Substitutions in a minibinder designed against tRNA-(guanine-N1)-methyltransferase

The target is a bacterial tRNA-(guanine-N1)-methyltransferase, or possibly one domain of it.

Target sequence: MIPAYPLGVHILLARVDDSVYALSGKCIHMACPLYMGILKGDILTCPCHDWQYNIRTGEFLDAAELILEKYKLKSENGKLYILLTKEEPK

Starting binder sequence: SLYPIWVELLYNEKTGIVLFIAIDDGRLIIEIYNKNGDGIVIIVDAANLSEEEIEEIIEEAKKIAEKYQ

A model of the two together, with the target as the first chain:
Amino acid sequence: MIPAYPLGVHILLARVDDSVYALSGKCIHMACPLYMGILKGDILTCPCHDWQYNIRTGEFLDAAELILEKYKLKSENGKLYILLTKEEPK
Amino acid sequence: SLYPIWVELLYNEKTGIVLFIAIDDGRLIIEIYNKNGDGIVIIVDAANLSEEEIEEIIEEAKKIAEKYQ
Repeated sequence: MIPAYPLGVHILLARVDDSVYALSGKCIHMACPLYMGILKGDILTCPCHDWQYNIRTGEFLDAAELILEKYKLKSENGKLYILLTKEEPK
Repeated sequence: SLYPIWVELLYNEKTGIVLFIAIDDGRLIIEIYNKNGDGIVIIVDAANLSEEEIEEIIEEAKKIAEKYQ
């Protein structure tokens, strides 16, 4: 798992099998940095209070209505892209 | 207001180094992160650069990233 801050957006990058996933880098509970946790199979465990998420869906295992933000990825011409948002310049 | 932007992503899980490459508002933005989240941000005014000049800058940034740990 890799933390990154492209355009100021805190993300977590992880590869599970042959697929790449991009999620919010902060736990929903107390904003703990998720990259310091444990990824075992599809289960991401937060280091602070052991909140567990499905890495593929972002869903909190105990209450699936709580979902880590996922960022869209696309592949074009052999290149990988992530969809982010940015504030318009003044 | 916020607007969507597609950012190129070069991810090497073995080294933990990731590059992000975007062109926005006439600027070339390159960000390099290691596995600890330490980052380098490079911003270049690209409004008067050719596509070839932009690609040369990207290639130099990739070389920097190969050495960044």

All structures and changes in binding described here are computed predictions, and none has been confirmed by measurement.

The first mutant, Y3->W/Y33->A, is predicted to bind far more loosely than the starting design, which remains the incumbent. In the binder's first strand, W3 keeps the backbone hydrogen bond to target K86 and adds a bond to E88, but gives up the tyrosine's packing against K86 and E87. In the third strand, Y33 rests on target A4 and Y5 and hydrogen bonds to the Y5 backbone, whereas alanine makes no lasting contact. Either substitution could account for the loss.

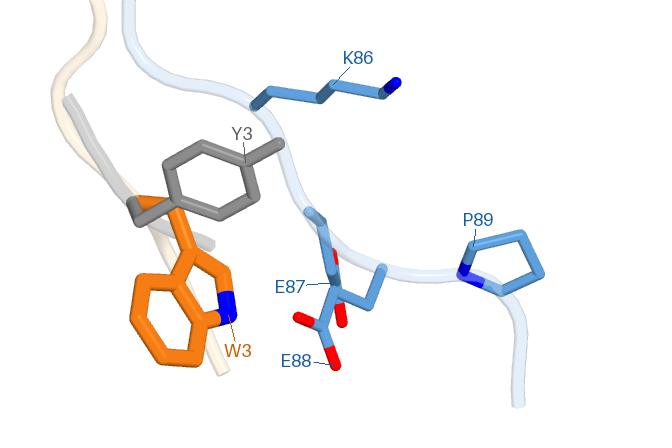
Y3->W beside target K86, E87, E88 and P89, with the old side chain in gray, the new one in orange and target residues in blue. Throughout, dashed lines are the polar contacts of just the one model drawn; some don't hold up in repeat predictions, and the text doesn't count them.

With S1->D/Y33->Q installed, the design is expected to be an inferior binder. Aspartate keeps the backbone pairing with target E88 but replaces a further hydrogen bond with a negative charge near that glutamate. Q33 still bonds to the backbone of target Y5 but no longer covers A4, and the binder also loses packing against target I11, L13 and R15. Repulsion and reduced packing are both plausible causes.

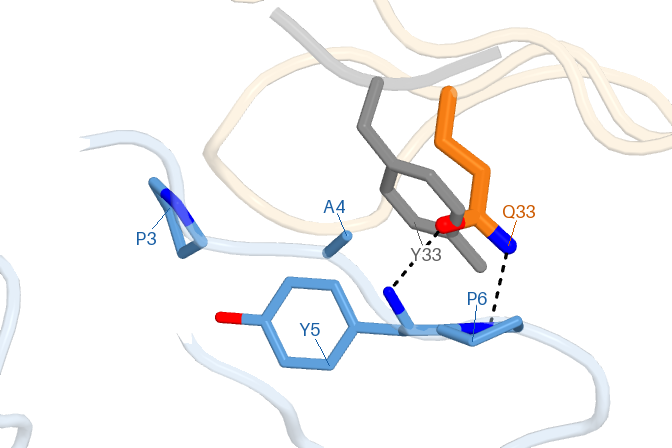
Y33->Q with target P3, A4, Y5 and P6.

For Y11->Q, the predicted verdict is neutral, and the incumbent stays. The first-strand tyrosine lies against target I2, while glutamine only grazes I2 and R15. Binder V18 picks up contact with I2, which may compensate, although binder E13 stops packing against R15. Tyrosine appears to contribute little here.

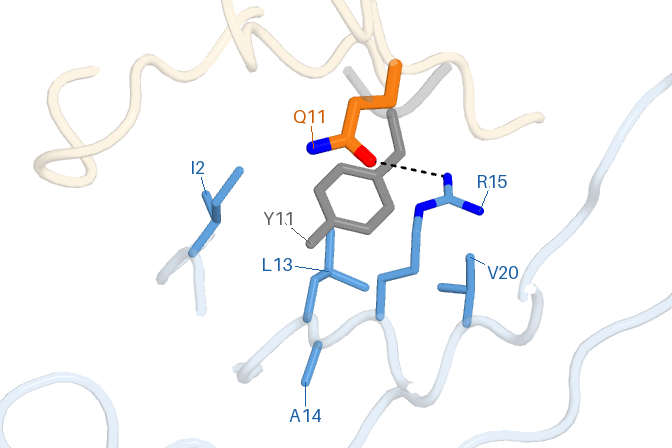
Y11->Q among target I2, L13, A14, R15 and V20.

The P4->E mutant is predicted to be better able to bind the target and becomes the incumbent. Proline only brushes target L83, L84 and T85, whereas glutamate packs against L83, and binder L2 gains contact with T85. Position 4 lies in the strand that pairs with the target backbone. Proline generally fits poorly in such a strand, so its removal may matter as much as the new contact.

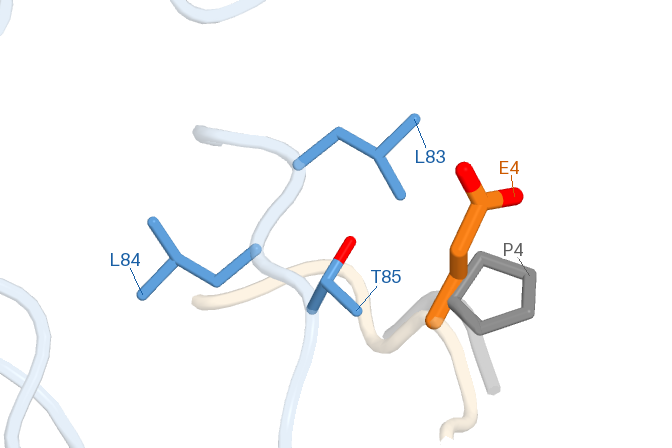
P4->E alongside target L83, L84 and T85.

Modelling suggests that I5->T, made on the incumbent that now carries E4, hinders recognition of the target. The backbone hydrogen bond to target L84 survives, but the isoleucine's contacts with L7 and L84 disappear. Both side chains are beta-branched and suit a strand, so the likely cost is placing a smaller, more polar group against these leucines.

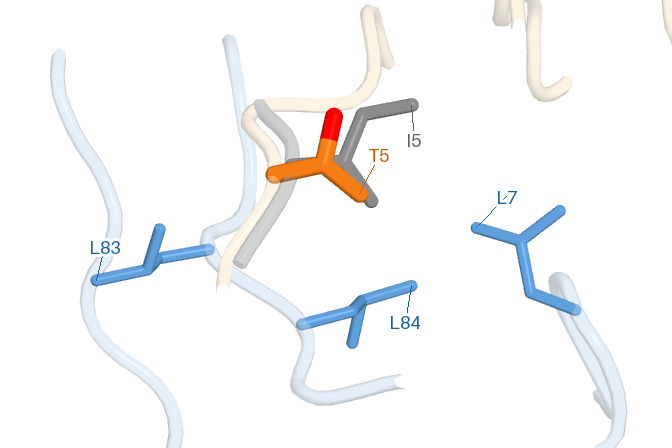
I5->T with target L7, L83 and L84.

The sequence containing I5->W/E31->L is predicted to bind far more loosely. In the incumbent, I5 meets target L7 and L84, while E31 in the third strand lies against target P6 and hydrogen bonds to the L7 backbone. The mutant cannot be placed reliably on the target, so there are no new contacts to explain the result. Tryptophan may be too bulky, and a leucine side chain cannot form the hydrogen bond, but neither effect is isolated.

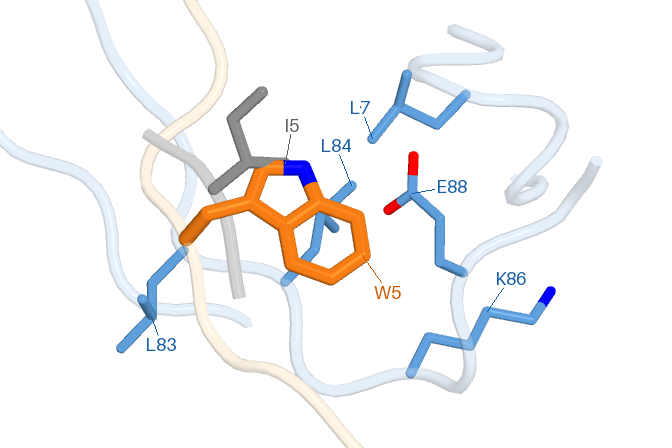
I5->W with target L7, L83, L84, K86 and E88.

With Y33->E installed, the design is expected to be a much poorer binder. Glutamate retains both the packing against target Y5 and the bond to its backbone, but loses A4. Binder E13, V18 and F20 also lose packing against target R15, L13 and I11, respectively, and new contacts from binder V7 and E31 to target L7 do not make up the difference. A second negative charge near binder E31 may unsettle this largely nonpolar region.

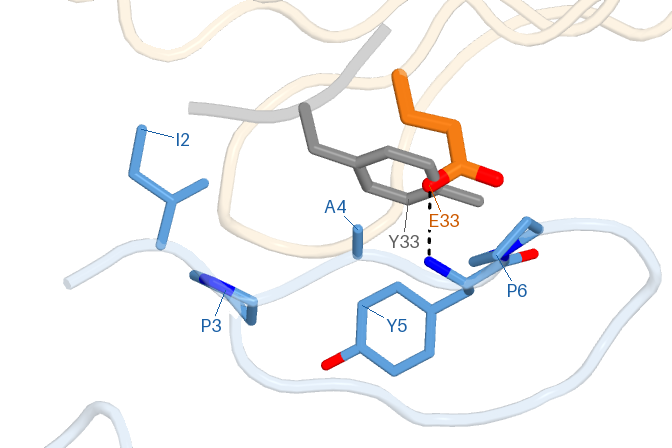
Y33->E beside target I2, P3, A4, Y5 and P6.

For S1->V, the computed verdict is a loss. Valine preserves the backbone pairing with target E88 but lacks the additional hydrogen bond that serine makes to it, and binder I5 loses contact with target L7. A nonpolar side chain probably offers little to the glutamate at this end of the interface.

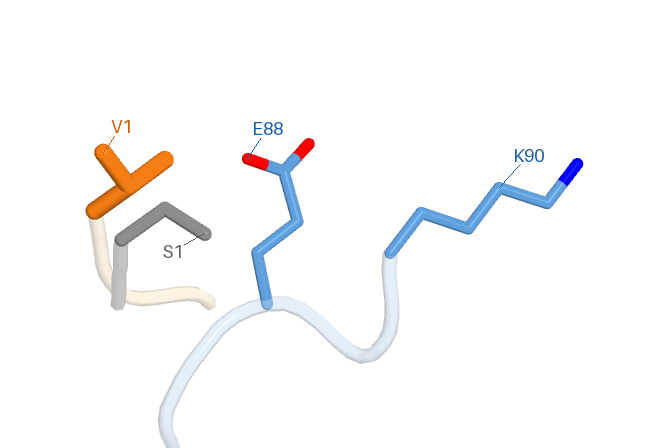
S1->V near target E88 and K90.

The F20->L/E31->I mutant is predicted to be far less able to bind. In the incumbent, F20 reaches from the second strand into a hydrophobic patch formed by target A4, P6, I11, L13 and I82, and E31 engages target P6 and the L7 backbone. No dependable arrangement of the mutant complex emerges. Leucine may underfill the patch, and isoleucine has no side-chain group for hydrogen bonding, but the share due to each is unknown.

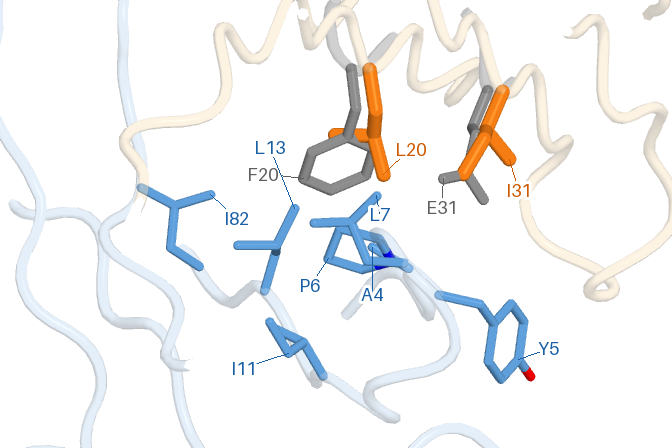
F20->L/E31->I with target A4, Y5, P6, L7, I11, L13 and I82.

Modelling suggests that S1->T hinders recognition. Although threonine has a hydroxyl, it behaves like valine, keeping only the backbone pairing with target E88. Its branched shape may disfavor the geometry needed for serine's additional hydrogen bond, so a hydroxyl alone does not appear to be enough.

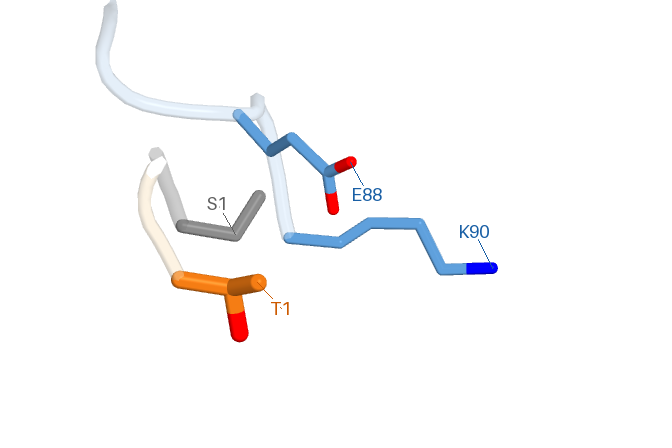
S1->T near target E88 and K90.

The sequence containing Y11->W/N36->H is predicted to bind more tightly, and both substitutions join E4 in the incumbent. Where tyrosine packs only against target I2, tryptophan spans I2, L13, A14, R15 and V20. Its broad ring suits these aliphatic side chains and the hydrocarbon stem of the arginine. Binder loop position 36 makes only glancing contact with target Y35, both before and after. The contacts point to W11 as the source of the gain, although neither substitution is tested alone.

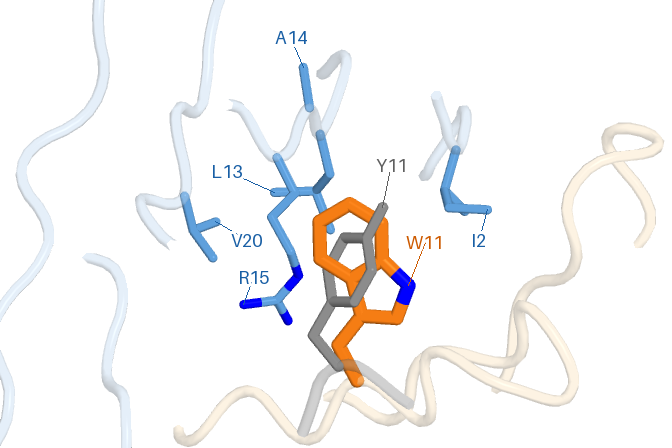
Y11->W among target I2, L13, A14, R15 and V20.

With Y33->N installed, the design is expected to be about equivalent to the new incumbent, and the substitution is not carried forward. Asparagine keeps contact with target A4 but lets go of Y5. Binder E31 takes over the packing and hydrogen bond at Y5, leaving target P6 and L7, while binder V7 gains contact with L7. An aromatic ring at position 33 thus seems dispensable, at least with W11 present, perhaps because A4 stays covered and a neighbor can satisfy Y5.

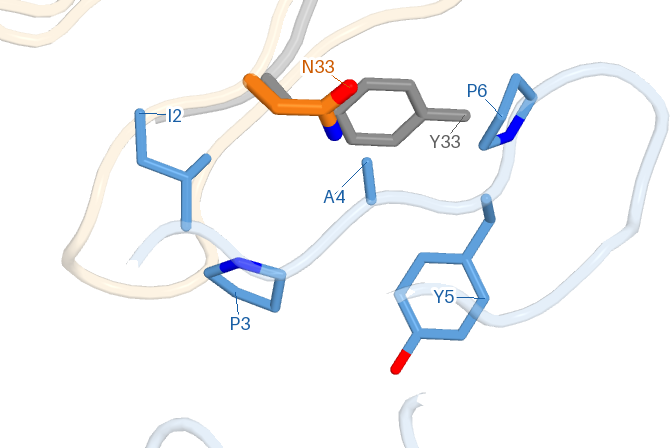
Y33->N beside target I2, P3, A4, Y5 and P6.

For V7->N, the predicted verdict is a large loss. This first-strand position retains its backbone hydrogen bond to target I82 but no longer packs against L84. Binder F20 also shifts from target A4, I11 and L13 toward L7 and L84, and binder I5 gains contact with target K86. A polar amide in these hydrophobic surroundings probably disturbs the packing well beyond its own site.

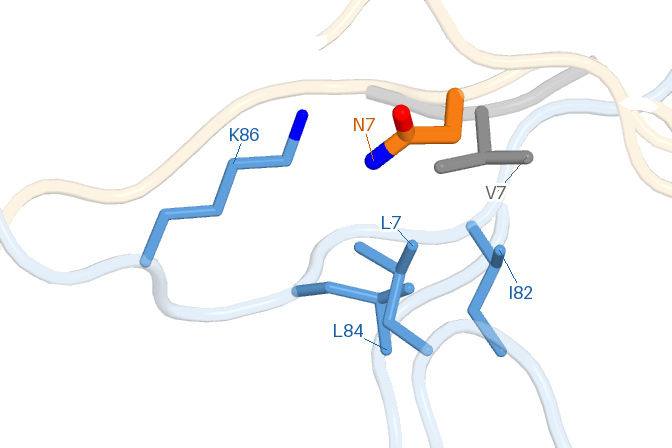
V7->N with target L7, I82, L84 and K86.

The E31->Q/G37->A mutant is predicted to be less able to bind. Glutamine keeps the contact with target P6 and the bond to the L7 backbone, and adds a bond to the Y5 backbone. In the fourth strand, alanine lies against target P3 and Y35, where glycine scarcely reaches P3, and binder V7 gains contact with target L7. These added contacts do not explain the loss, which cannot be assigned to either substitution.

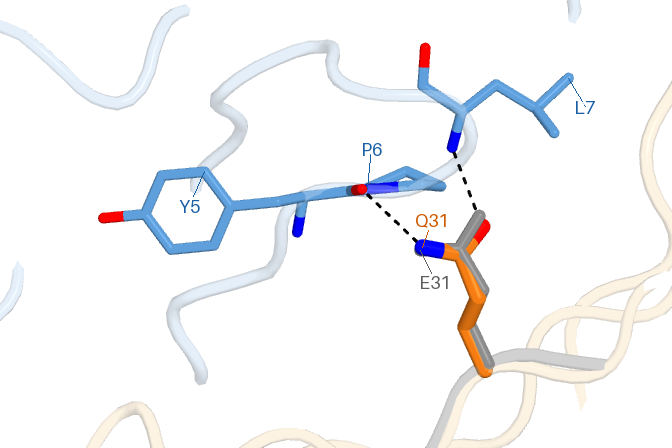
E31->Q alongside target Y5, P6 and L7.

Modelling suggests that E31->T hinders recognition. Threonine loses the hydrogen bond to the backbone of target L7 and only skims P6. Its side chain is probably too short to cross the distance that glutamate spans from the third strand to this target loop.

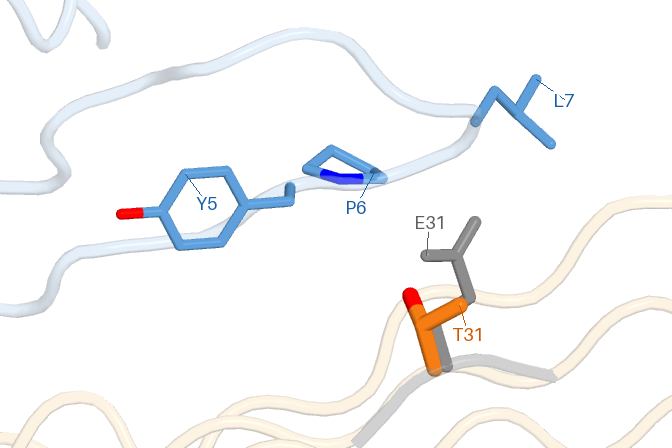
E31->T alongside target Y5, P6 and L7.

The sequence containing E4->R is predicted to bind about as tightly as the incumbent, which keeps E4. Arginine rests against target L83 just as glutamate does. Tolerance of this charge reversal suggests that the earlier gain at position 4 comes from removing proline or from packing by a long side chain, with charge playing little part.

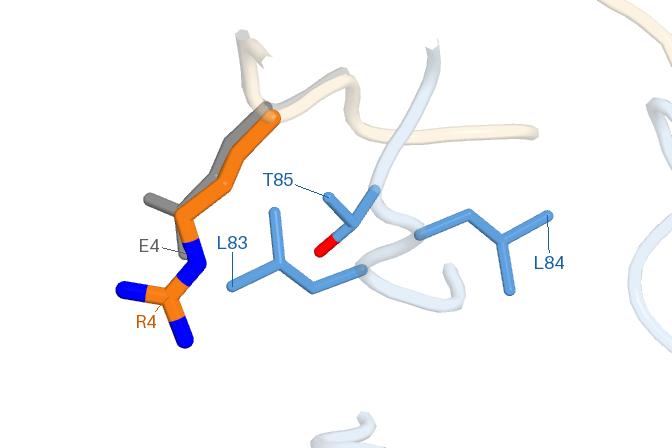
E4->R alongside target L83, L84 and T85.

With W11->R installed, the design is expected to be a far inferior binder. The tryptophan's packing against target I2, L13, A14, R15 and V20 vanishes, a positive charge arrives close to R15, and binder E13 no longer packs against that residue. Since the earlier glutamine also makes little contact yet matches tyrosine, repulsion probably adds to the cost of losing the ring.

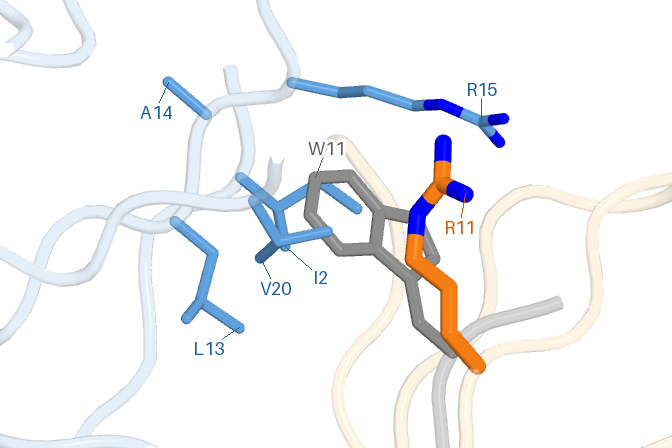
W11->R among target I2, L13, A14, R15 and V20.

The best design overall carries P4->E/Y11->W/N36->H. It is predicted to bind far better than the starting design, and its interface is modelled with confidence.

Final binder sequence: SLYEIWVELLWNEKTGIVLFIAIDDGRLIIEIYNKHGDGIVIIVDAANLSEEEIEEIIEEAKKIAEKYQ

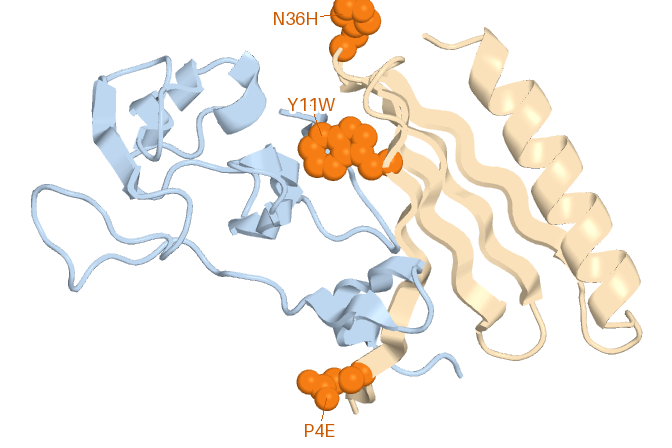
The final complex, with the target in pale blue, the binder in pale orange and the side chains from P4->E/Y11->W/N36->H as orange spheres.

The predictions favor a binder whose N-terminus and first strand pair with the target backbone, through binder positions 1, 3, 5, 7 and 9 opposite target E88, K86, L84, I82 and L80. That pairing needs support from side chains: serine at position 1, nonpolar isoleucine and valine at 5 and 7, and a long residue of either charge at 4. Tryptophan is preferred at position 11, where it covers the target surface around I2, L13 and V20. Binder F20 occupies the adjoining hydrophobic patch, although it is never varied alone, and binder E31 reaches the backbone of target L7. Position 33 accepts tyrosine or asparagine, both of which keep contact with target A4. The broad packing of binder W6 and the salt bridges from binder E13 and D24 to target R15 and K86 are also part of the modelled interface, but remain untested.

The predictions disfavor proline at binder position 4, the polar replacements tried at 5 and 7, beta-branched residues at 1, a short side chain at 31, glutamate at 33, and a positive charge at 11 beside target R15.